Binder variants against a radial spoke head 14 homolog

The target is the radial spoke head 14 homolog from Ovalentaria.

Target sequence: GKHAQNNHRAPSVMDPNRAPVAFGRRAVPQLFEQLQVQDPAHKVRALTSLCDLVHEPERLYQTVTGGERLQVLLQDDDAAVRSKTCELLHLVMNHSIGRK

Starting minibinder: NKKGKKFLSKETWKEIAAILSIAWKLLIEVYKILKKDDDDDDEKVEEVIADARPIGALIKALLTSNDDDEAKRLLIKIKENIEEIEKYLAENN

Backbone model:
């Protein structure tokens, strides 16, 4: 969980491959806002952060109910965006069918 | 500018998008079923789960494919699982 770390150095490392994740209920909606940006790198980072979140039931629900917007990204001009969107769908499928 | 990389053709990506859009819509329907109370439908829910679970793994395999023929074969398997779920949902109407 929330504990952190057995780090002997600075524990707060931002991952440049991920978008910053808002606290609480804002996490998924804010990442969906970043998917409206035209820059493919921003889209991939937001999608990567979504991939990290969908193991949690409330985040999964928010992602599934926003899924129509993700359908557009399956046809995005950028191949990395398309691939990461597919990766997100794969994770959502796996977690959705893991009832309980 | 196009992303005409030699990994997957534009035609194959259109097929991928079409199939995965269908899978996403079915996921929403499956998710609605899973959010209901579990009652006398548990056996049918388990069948849907069994058909949907391979779709996730097949999508992951698709992500690593750089060969149009392999991607099309994976899409056929995904479509087969979608059809099983659609059959189940139709029988439950």
């Amino acid at each position: 969980g929330k504990h952190a770390q057995n780090n002997h150095r600075a524990p707060s490392v931002m991952d440049p491959n991920r978008a910053p994740v808002a606290f609480g209920r804002r996490a998924v909606p804010q990442l969906f806002e970043q998917l409206q940006v035209q820059d493919p790198a921003h889209k991939v980072r937001a999608l990567t952060s979504l991939c990290d979140l969908v193991h949690e039931p409330e985040r999964l629900y928010q992602t599934v109910t926003g899924g129509e917007r993700l359908q557009v990204l399956l046809q995005d001009d950028d191949a990395a965006v398309r691939s990461k969107t597919c990766e997100l769908l794969h994770l959502v499928m796996n977690h959705s069918i893991g009832r309980k | 500018n196009k992303k005409g990389k030699k990994f997957l053709s534009k035609e194959t990506w259109k097929e991928i998008a079409a199939i995965l859009s269908i899978a996403w819509k079915l996921l929403i329907e499956v998710y609605k079923i899973l959010k209901k109370d579990d009652d006398d439908d548990d056996e049918k829910v388990e069948e849907v789960i069994a058909d949907a679970r391979p779709i996730g793994a097949l999508i992951k395999a698709l992500l690593t494919s750089n060969d149009d023929d392999e991607a099309k074969r994976l899409l056929i398997k995904i479509k087969e699982n979608i059809e099983e779920i659609e059959k189940y949902l139709a029988e439950n109407n």

All structures and binding changes here are computed predictions, and none has been checked by measurement.

Q: Binder Ala23 has no steady target contact, while Ala52 rests against target Ile97. What does p.Ala23Leu/p.Ala52Val do?

A: It is predicted to be neutral, so the starting design remains the current lead. Leu23 reaches target Leu89 and Met93, and Val52 adds Met93. The extra nonpolar bulk seems to fit without bringing an advantage.

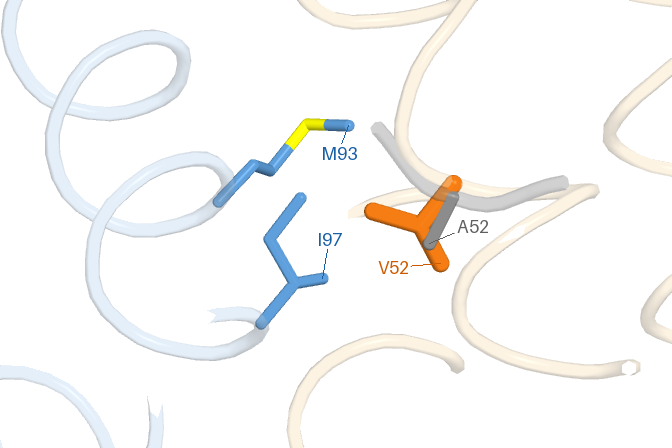
The p.Ala52Val swap beside target Met93 and Ile97, with the old side chain gray, the new one orange and target residues blue. Here and below, any dashes link polar atoms that lie close in one sampled model; the text follows the consensus of the predictions, so the two can differ.

Q: What about p.Trp13Met/p.Leu27Met/p.Leu34Asp? Trp13 lies against target Arg82 and Cys86, Leu27 meets Val92 and Met93, and Leu34 grazes Ser96 and Arg99.

A: Computed binding goes down sharply, and the binder cannot be placed reliably. Losing the broad tryptophan ring may contribute, as may aspartate's poor fit to a helix.

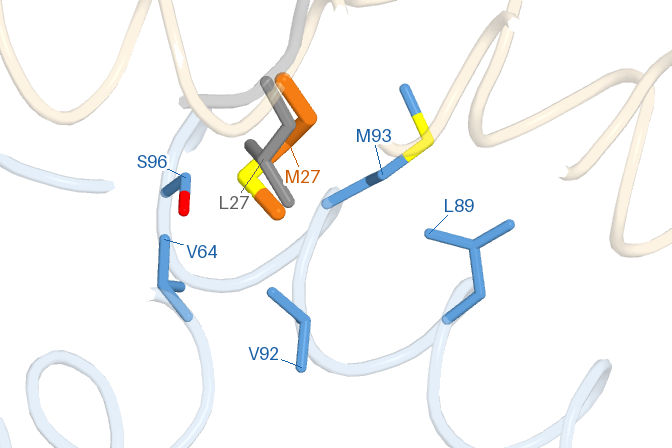
The p.Leu27Met swap with target Val64, Leu89, Val92, Met93 and Ser96.

Q: Binder Ser21 touches target Gln71, and Lys60 touches target His90. How does p.Ser21Gly/p.Lys60Tyr fare?

A: The variant is predicted to be deleterious, with an uncertain binding arrangement. Glycine could loosen the binder's first helix, or the rigid tyrosine could fit less well than flexible lysine.

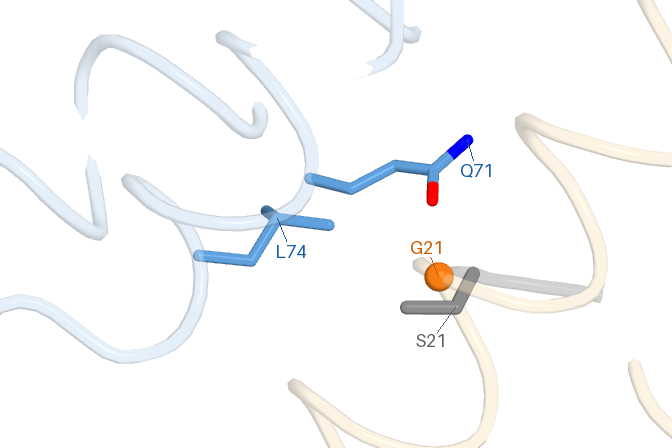
The p.Ser21Gly swap near target Gln71 and Leu74.

Q: What follows from p.Ala17Tyr/p.Leu20Arg/p.Asp42Glu? Ala17 contacts target Leu74 and Gln75, Leu20 sits among Leu74, Cys86 and Leu89, and Asp42 has no regular partner.

A: Computed binding goes far down, leaving no dependable model of the complex. Arginine probably brings charge into a nonpolar patch, and tyrosine may crowd the space alanine occupied.

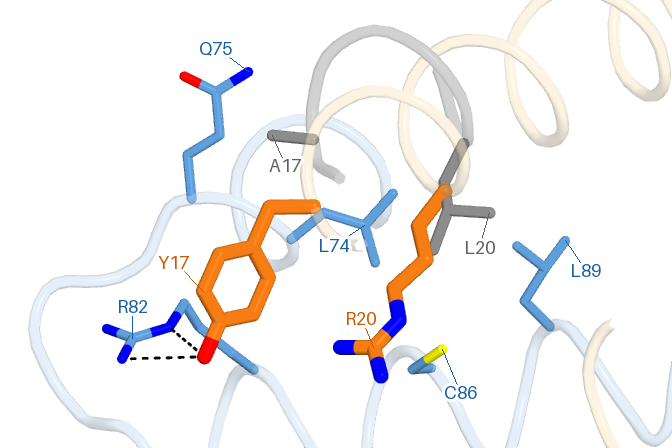
The p.Leu20Arg/p.Ala17Tyr swaps with target Leu74, Gln75, Arg82, Cys86 and Leu89.

Q: Binder Trp24 hydrogen-bonds to the backbone of target Gly67 and nestles against Gly67, Leu70, Gln71 and Leu89. Arg53 meets target Ile97, and Leu63 covers Ser83, Cys86 and Glu87. What does p.Trp24Thr/p.Arg53His/p.Leu63Met do?

A: It is predicted to be deleterious, and its placement is unclear. Glycine leaves room on the target helix for a large ring, which threonine is probably too short to fill.

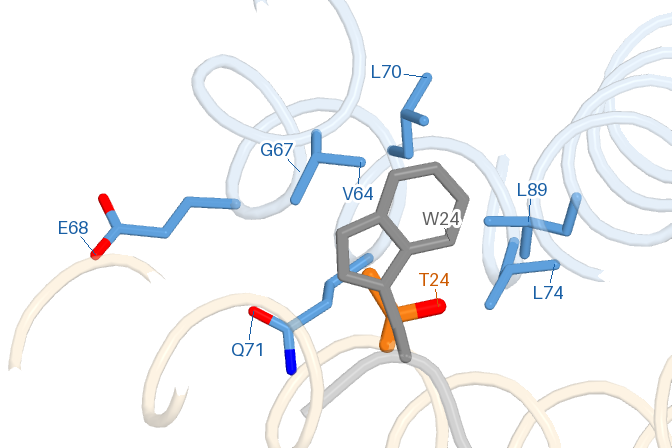
The p.Trp24Thr swap with target Gly67, Leu70, Gln71, Leu89 and nearby residues.

Q: And p.Trp24Asn/p.Leu34Glu, replacing the ring at target Gly67 and the leucine that brushes target Ser96 and Arg99?

A: Computed binding goes down steeply, with no trustworthy pose. Asparagine can donate a hydrogen bond but likely cannot replace the ring's nonpolar surface.

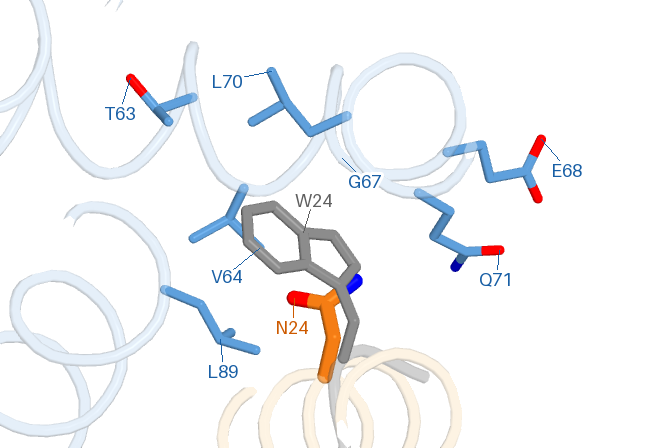
The p.Trp24Asn swap, laid onto the earlier design's pose, near target Gly67, Leu70, Gln71 and Leu89.

Q: Binder Tyr31 contacts target Leu60, Tyr61, Val64 and Ser96, Trp13 meets Arg82 and Cys86, and Ala23 has no steady partner. What happens with p.Trp13Met/p.Ala23Thr/p.Tyr31Asp?

A: The variant is predicted to be strongly deleterious, and its position is unresolved. Aromatic rings vanish from both ends of the interface, and aspartate probably suits Tyr31's largely hydrophobic surroundings poorly.

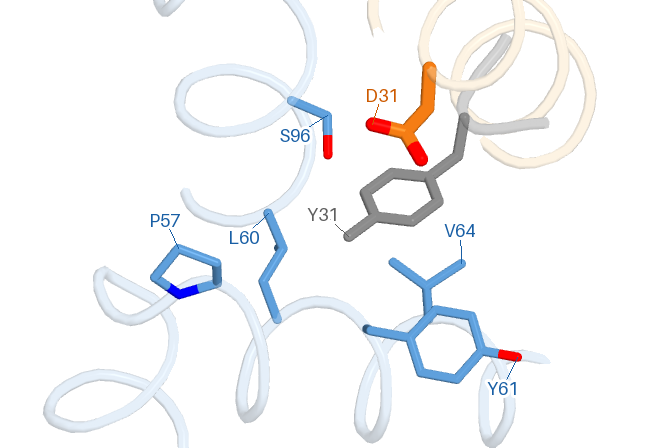
The p.Tyr31Asp swap with target Pro57, Leu60, Tyr61, Val64 and Ser96.

Q: How does p.Leu20Val/p.Ser21Arg/p.Leu63Phe compare? The old residues face, respectively, the target's Leu74 patch, Gln71, and the stretch around Cys86.

A: Computed binding goes down a long way, and no convincing complex emerges. Valine may fall short while arginine and phenylalanine take too much room.

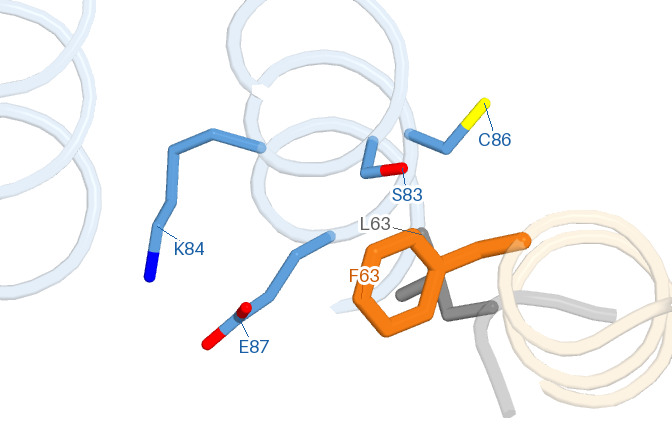
The p.Leu63Phe swap with target Ser83, Lys84, Cys86 and Glu87.

Q: Binder Trp24 fills the space by target Gly67, whereas Asp42 makes no lasting contact. What comes of p.Trp24Lys/p.Asp42Arg?

A: The pair is predicted to be highly deleterious, without a reliable docking position. Lysine is long, but its thin, charged side chain seems a poor substitute for a flat ring beside target leucines.

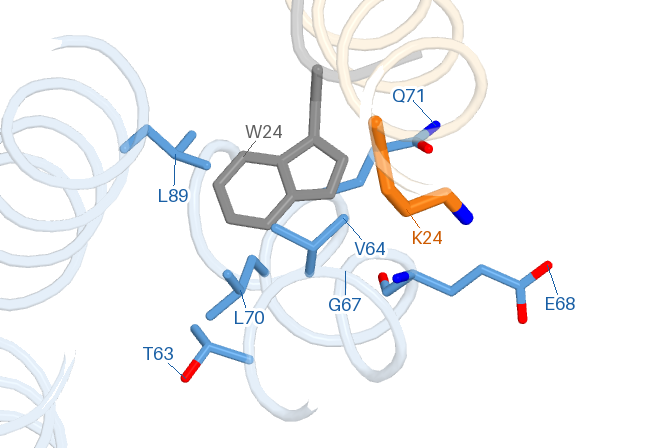
The p.Trp24Lys swap near target Val64, Gly67, Leu70, Gln71 and Leu89.

Q: What does p.Lys5Ala/p.Arg53His do? Lys5 lies in a binder loop without steady target contact, and Arg53, on the second helix, leans on target Ile97.

A: Computed binding goes up, making this the current lead. Ala5 still has no partner, and His53 only skims target Met93, Asn94 and Ile97. Binder Lys6 gains target Ala79, and Trp13 gains Ser83. The swapped residues' contacts do not explain the improvement, though it suggests His53 was not to blame in its earlier appearance.

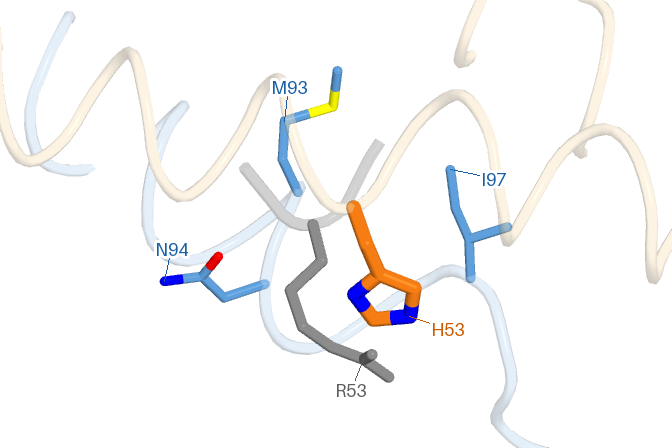
The p.Arg53His swap beside target Met93, Asn94 and Ile97.

Q: Binder Leu20 now touches target Leu74 and Leu89, Tyr31 touches Tyr61, Val64 and Ser96, and Leu63 touches Cys86, Glu87 and His90. What about p.Leu20Glu/p.Tyr31Phe/p.Leu63Phe?

A: Computed binding goes down heavily, and the pose becomes uncertain. Glutamate against target leucines is a likely cause, so this says little about removing Tyr31's hydroxyl.

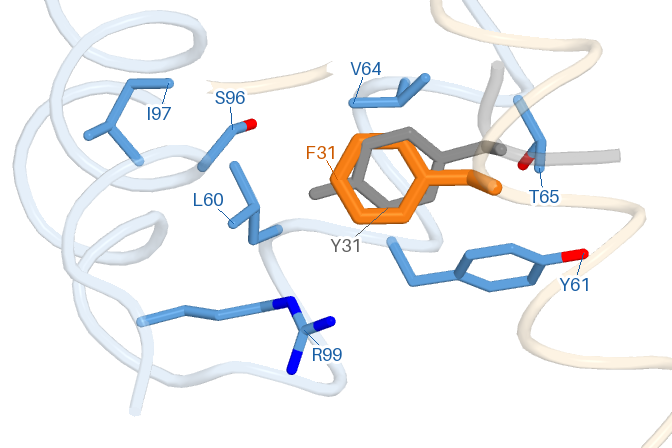
The p.Tyr31Phe swap with target Leu60, Tyr61, Val64, Ser96 and their neighbors.

Q: What is the effect of p.Asn1Ser/p.Leu27Phe/p.Ile49Lys? Asn1 has no regular partner, Leu27 meets target Val64, Met93 and Ile97, and Ile49 meets Ile97 and Gly98.

A: The variant is predicted to be beneficial and becomes the current lead. Phe27 spans target Val64, Val92, Met93 and Ser96, Lys49 keeps Ile97, and Ser1 remains free. Binder Ser21 gains a backbone hydrogen bond with target Gln71, while binder Leu20 and Ile59 lose target Leu89. The ring may fill its hydrophobic site better, although no swap is tested alone.

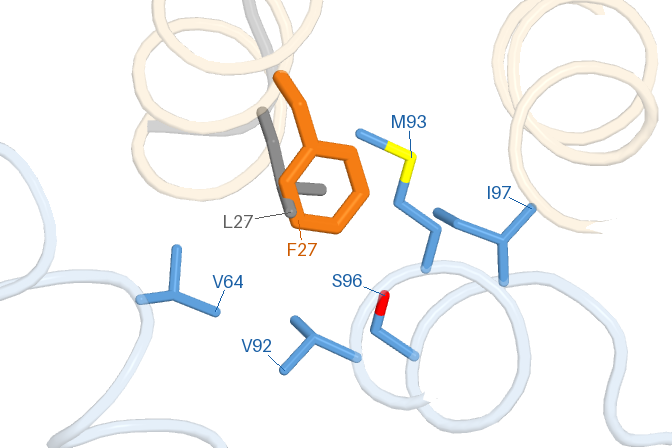
The p.Leu27Phe swap among target Val64, Val92, Met93, Ser96 and Ile97.

Q: Binder Ala17 rests on target Leu74 and Gln75. Trp24, bonded to target Gly67, now also reaches Val64, Val92 and Met93. How does p.Ala17Ser/p.Trp24Thr fare?

A: Computed binding goes down greatly. Ser17 keeps alanine's contacts, but Thr24 touches only target Gly67 and lacks the hydrogen bond. Losing the ring's reach across the target helices is the likelier cause.

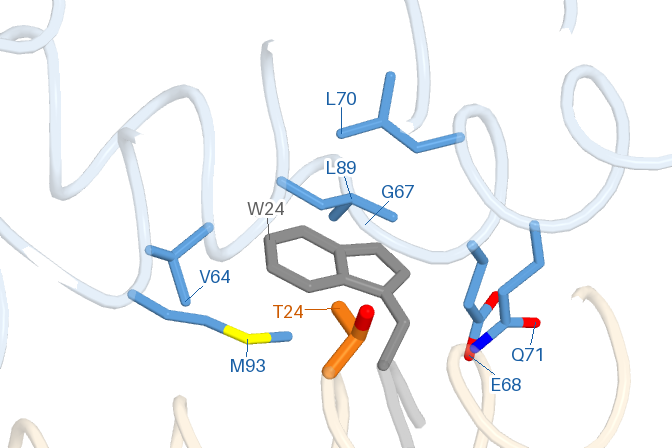
The p.Trp24Thr swap with target Val64, Gly67, Leu70, Gln71, Leu89 and Met93.

Q: What about p.Ile28Leu/p.Gly56Asp? Ile28 contacts target Glu68, and Gly56 lies lightly against His90, Met93 and Asn94.

A: It is predicted to be deleterious. Asp56 makes a backbone hydrogen bond with target His90 and presses against Met93 and Asn94, while Leu28 just brushes Val64. Binder Phe27, Ile55 and Ile59 lose contacts with target Val64, Met93 and Cys86 respectively, so a side chain at position 56 may disturb the close fit.

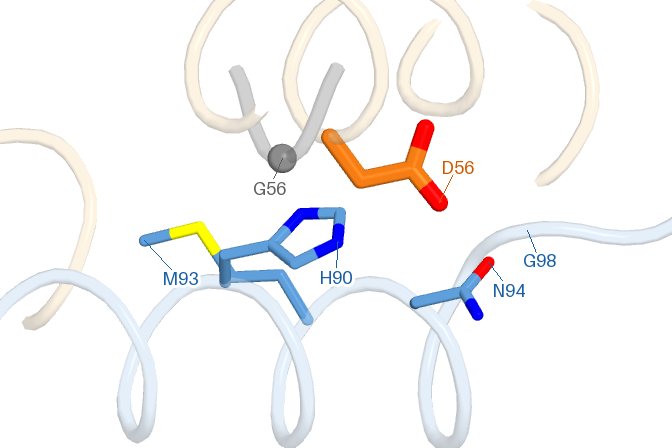
The p.Gly56Asp swap beside target His90, Met93, Asn94 and Gly98.

Q: Binder Ile16 grazes target Cys86, Ala52 meets Ile97, and Ile59 contacts Cys86, His90 and Met93. What does p.Ile16Val/p.Ala52Asp/p.Ile59Met do?

A: Computed binding goes far down. Val16 and Asp52 make no steady contact, Met59 trades target His90 for Leu89, and binder Lys49 loses target Ile97. Aspartate's charge is plausibly unwelcome beside that isoleucine.

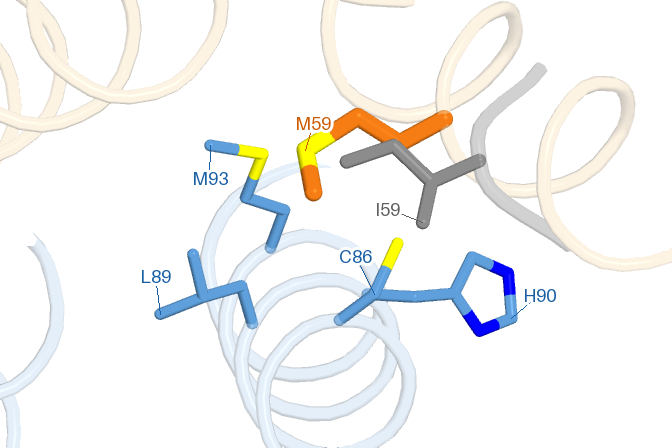
The p.Ile59Met swap with target Cys86, Leu89, His90 and Met93.

Q: How does p.Leu20Met/p.Phe27Trp/p.Leu63Pro compare? Leu20 touches target Leu74, Phe27 occupies the site between Val64 and Met93, and Leu63 covers Ser83, Cys86 and Glu87.

A: This variant is predicted to be deleterious. The binder shifts, with Met20 reaching target Met93 and Trp27 hydrogen-bonding to that residue's backbone. Pro63 loses target Glu87, and binder Trp24 loses its bond to target Gly67. The larger ring or the helix-disrupting proline may unsettle the fit.

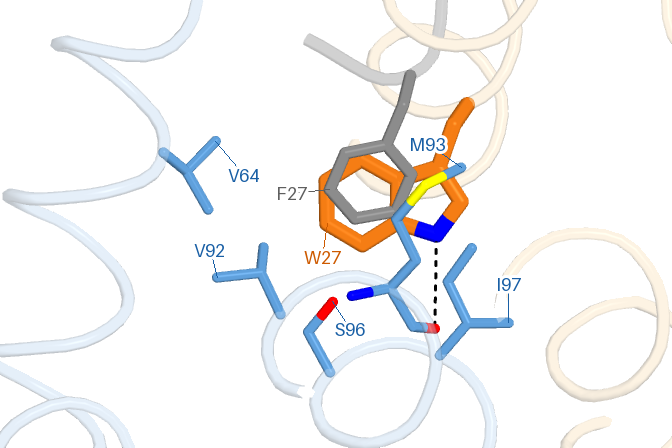
The p.Phe27Trp swap among target Val64, Val92, Met93, Ser96 and Ile97.

Q: Binder Phe27 and Tyr31 both touch target Val64 and Ser96, and Leu63 lies along Ser83, Cys86 and Glu87. What follows from p.Phe27Leu/p.Tyr31Val/p.Leu63Met?

A: Computed binding goes down. Leu27 and Val31 both lose target Ser96, Met63 loses Ser83, and the hydrogen bond from binder Ser21 disappears. Despite new contacts with target Leu89 and Tyr61 elsewhere, the smaller side chains seem to cover less than the rings did.

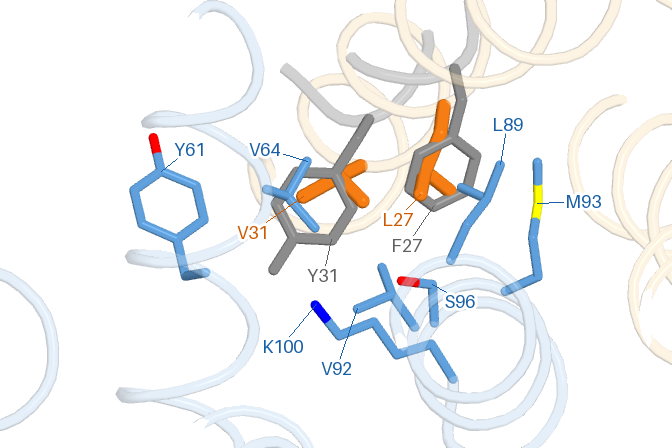
The p.Phe27Leu/p.Tyr31Val swaps near target Tyr61, Val64, Val92, Met93 and Ser96.

Q: And p.Ala17Glu/p.Leu20Ile/p.Ser21Asp? Ala17 and Leu20 both meet target Leu74, while Ser21 has a backbone hydrogen bond with target Gln71.

A: The variant is predicted to be severely deleterious, and the binder cannot be positioned with confidence. Acidic groups beside target Leu74 are probably costly to shield from water.

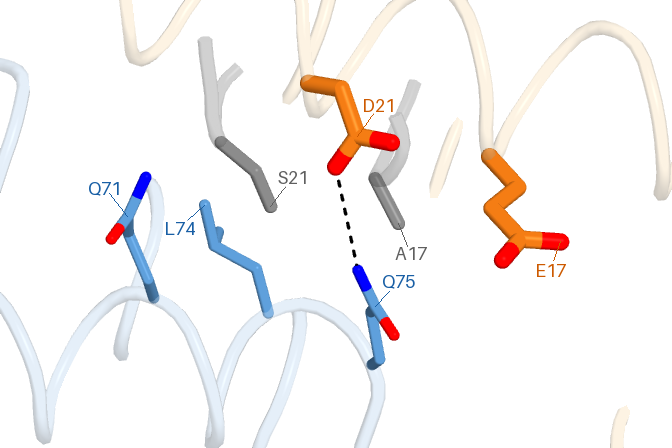
The p.Ser21Asp/p.Ala17Glu swaps with target Gln71, Leu74 and Gln75.

Q: Binder Lys6 touches target Ala79, Asp37 has no steady partner, and Ala52 meets target Ile97. What does p.Lys6Glu/p.Asp37Lys/p.Ala52Ile do?

A: Computed binding goes up, and the variant becomes the current lead. Glu6 lies against target Ala79, Ala80 and Ser83, Ile52 keeps Ile97, and Lys37 stays free, while binder Trp24 loses target Val64. Broader loop contact or a larger nonpolar partner for Ile97 could help, but their shares cannot be separated.

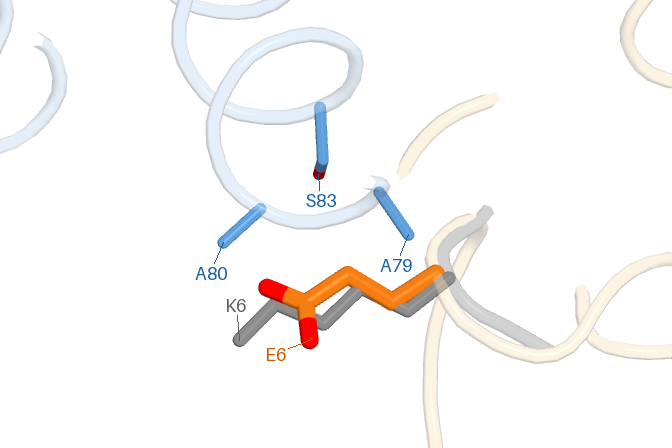
The p.Lys6Glu swap beside target Ala79, Ala80 and Ser83.

This is the best design overall, predicted to bind far better than the start through a confidently modelled interface. It carries p.Asn1Ser/p.Lys5Ala/p.Lys6Glu/p.Leu27Phe/p.Asp37Lys/p.Ile49Lys/p.Ala52Ile/p.Arg53His.

Final sequence: SKKGAEFLSKETWKEIAAILSIAWKLFIEVYKILKKKDDDDDEKVEEVKADIHPIGALIKALLTSNDDDEAKRLLIKIKENIEEIEKYLAENN

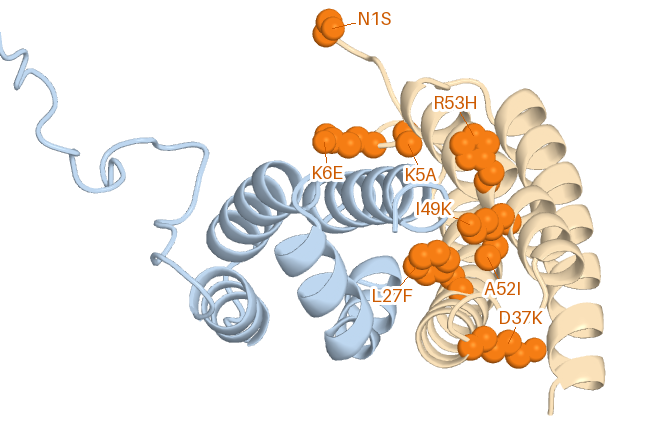
The final complex, with the target pale blue, the binder pale orange and side chains that differ from the start as orange spheres.

The predictions favor a row of aromatic residues on the binder's first helix. Trp24 has the strongest support, lying across the target's nonpolar surface and hydrogen-bonding to Gly67, and every variant replacing it lowers computed binding. Binder Trp13 sits by target Arg82 and Cys86, Phe27 between Val64 and Met93, and Tyr31 by Tyr61. Near target Leu74, the preference is for leucine at binder position 20 and small residues at 17 and 21.

On the second helix, the favored designs keep glycine at 56 and set aliphatic Ile52, Ile55, Ile59 and Leu63 against the target stretch from Ser83 to Ile97. Lysine at 49 and glutamate at 6 are accommodated at the edges. Because the swaps come in groups, these individual preferences remain inferences. Overall, the predictions argue against shrinking the rings, placing charge against hydrophobic target residues, or adding a hydrogen bond at the expense of the surrounding fit.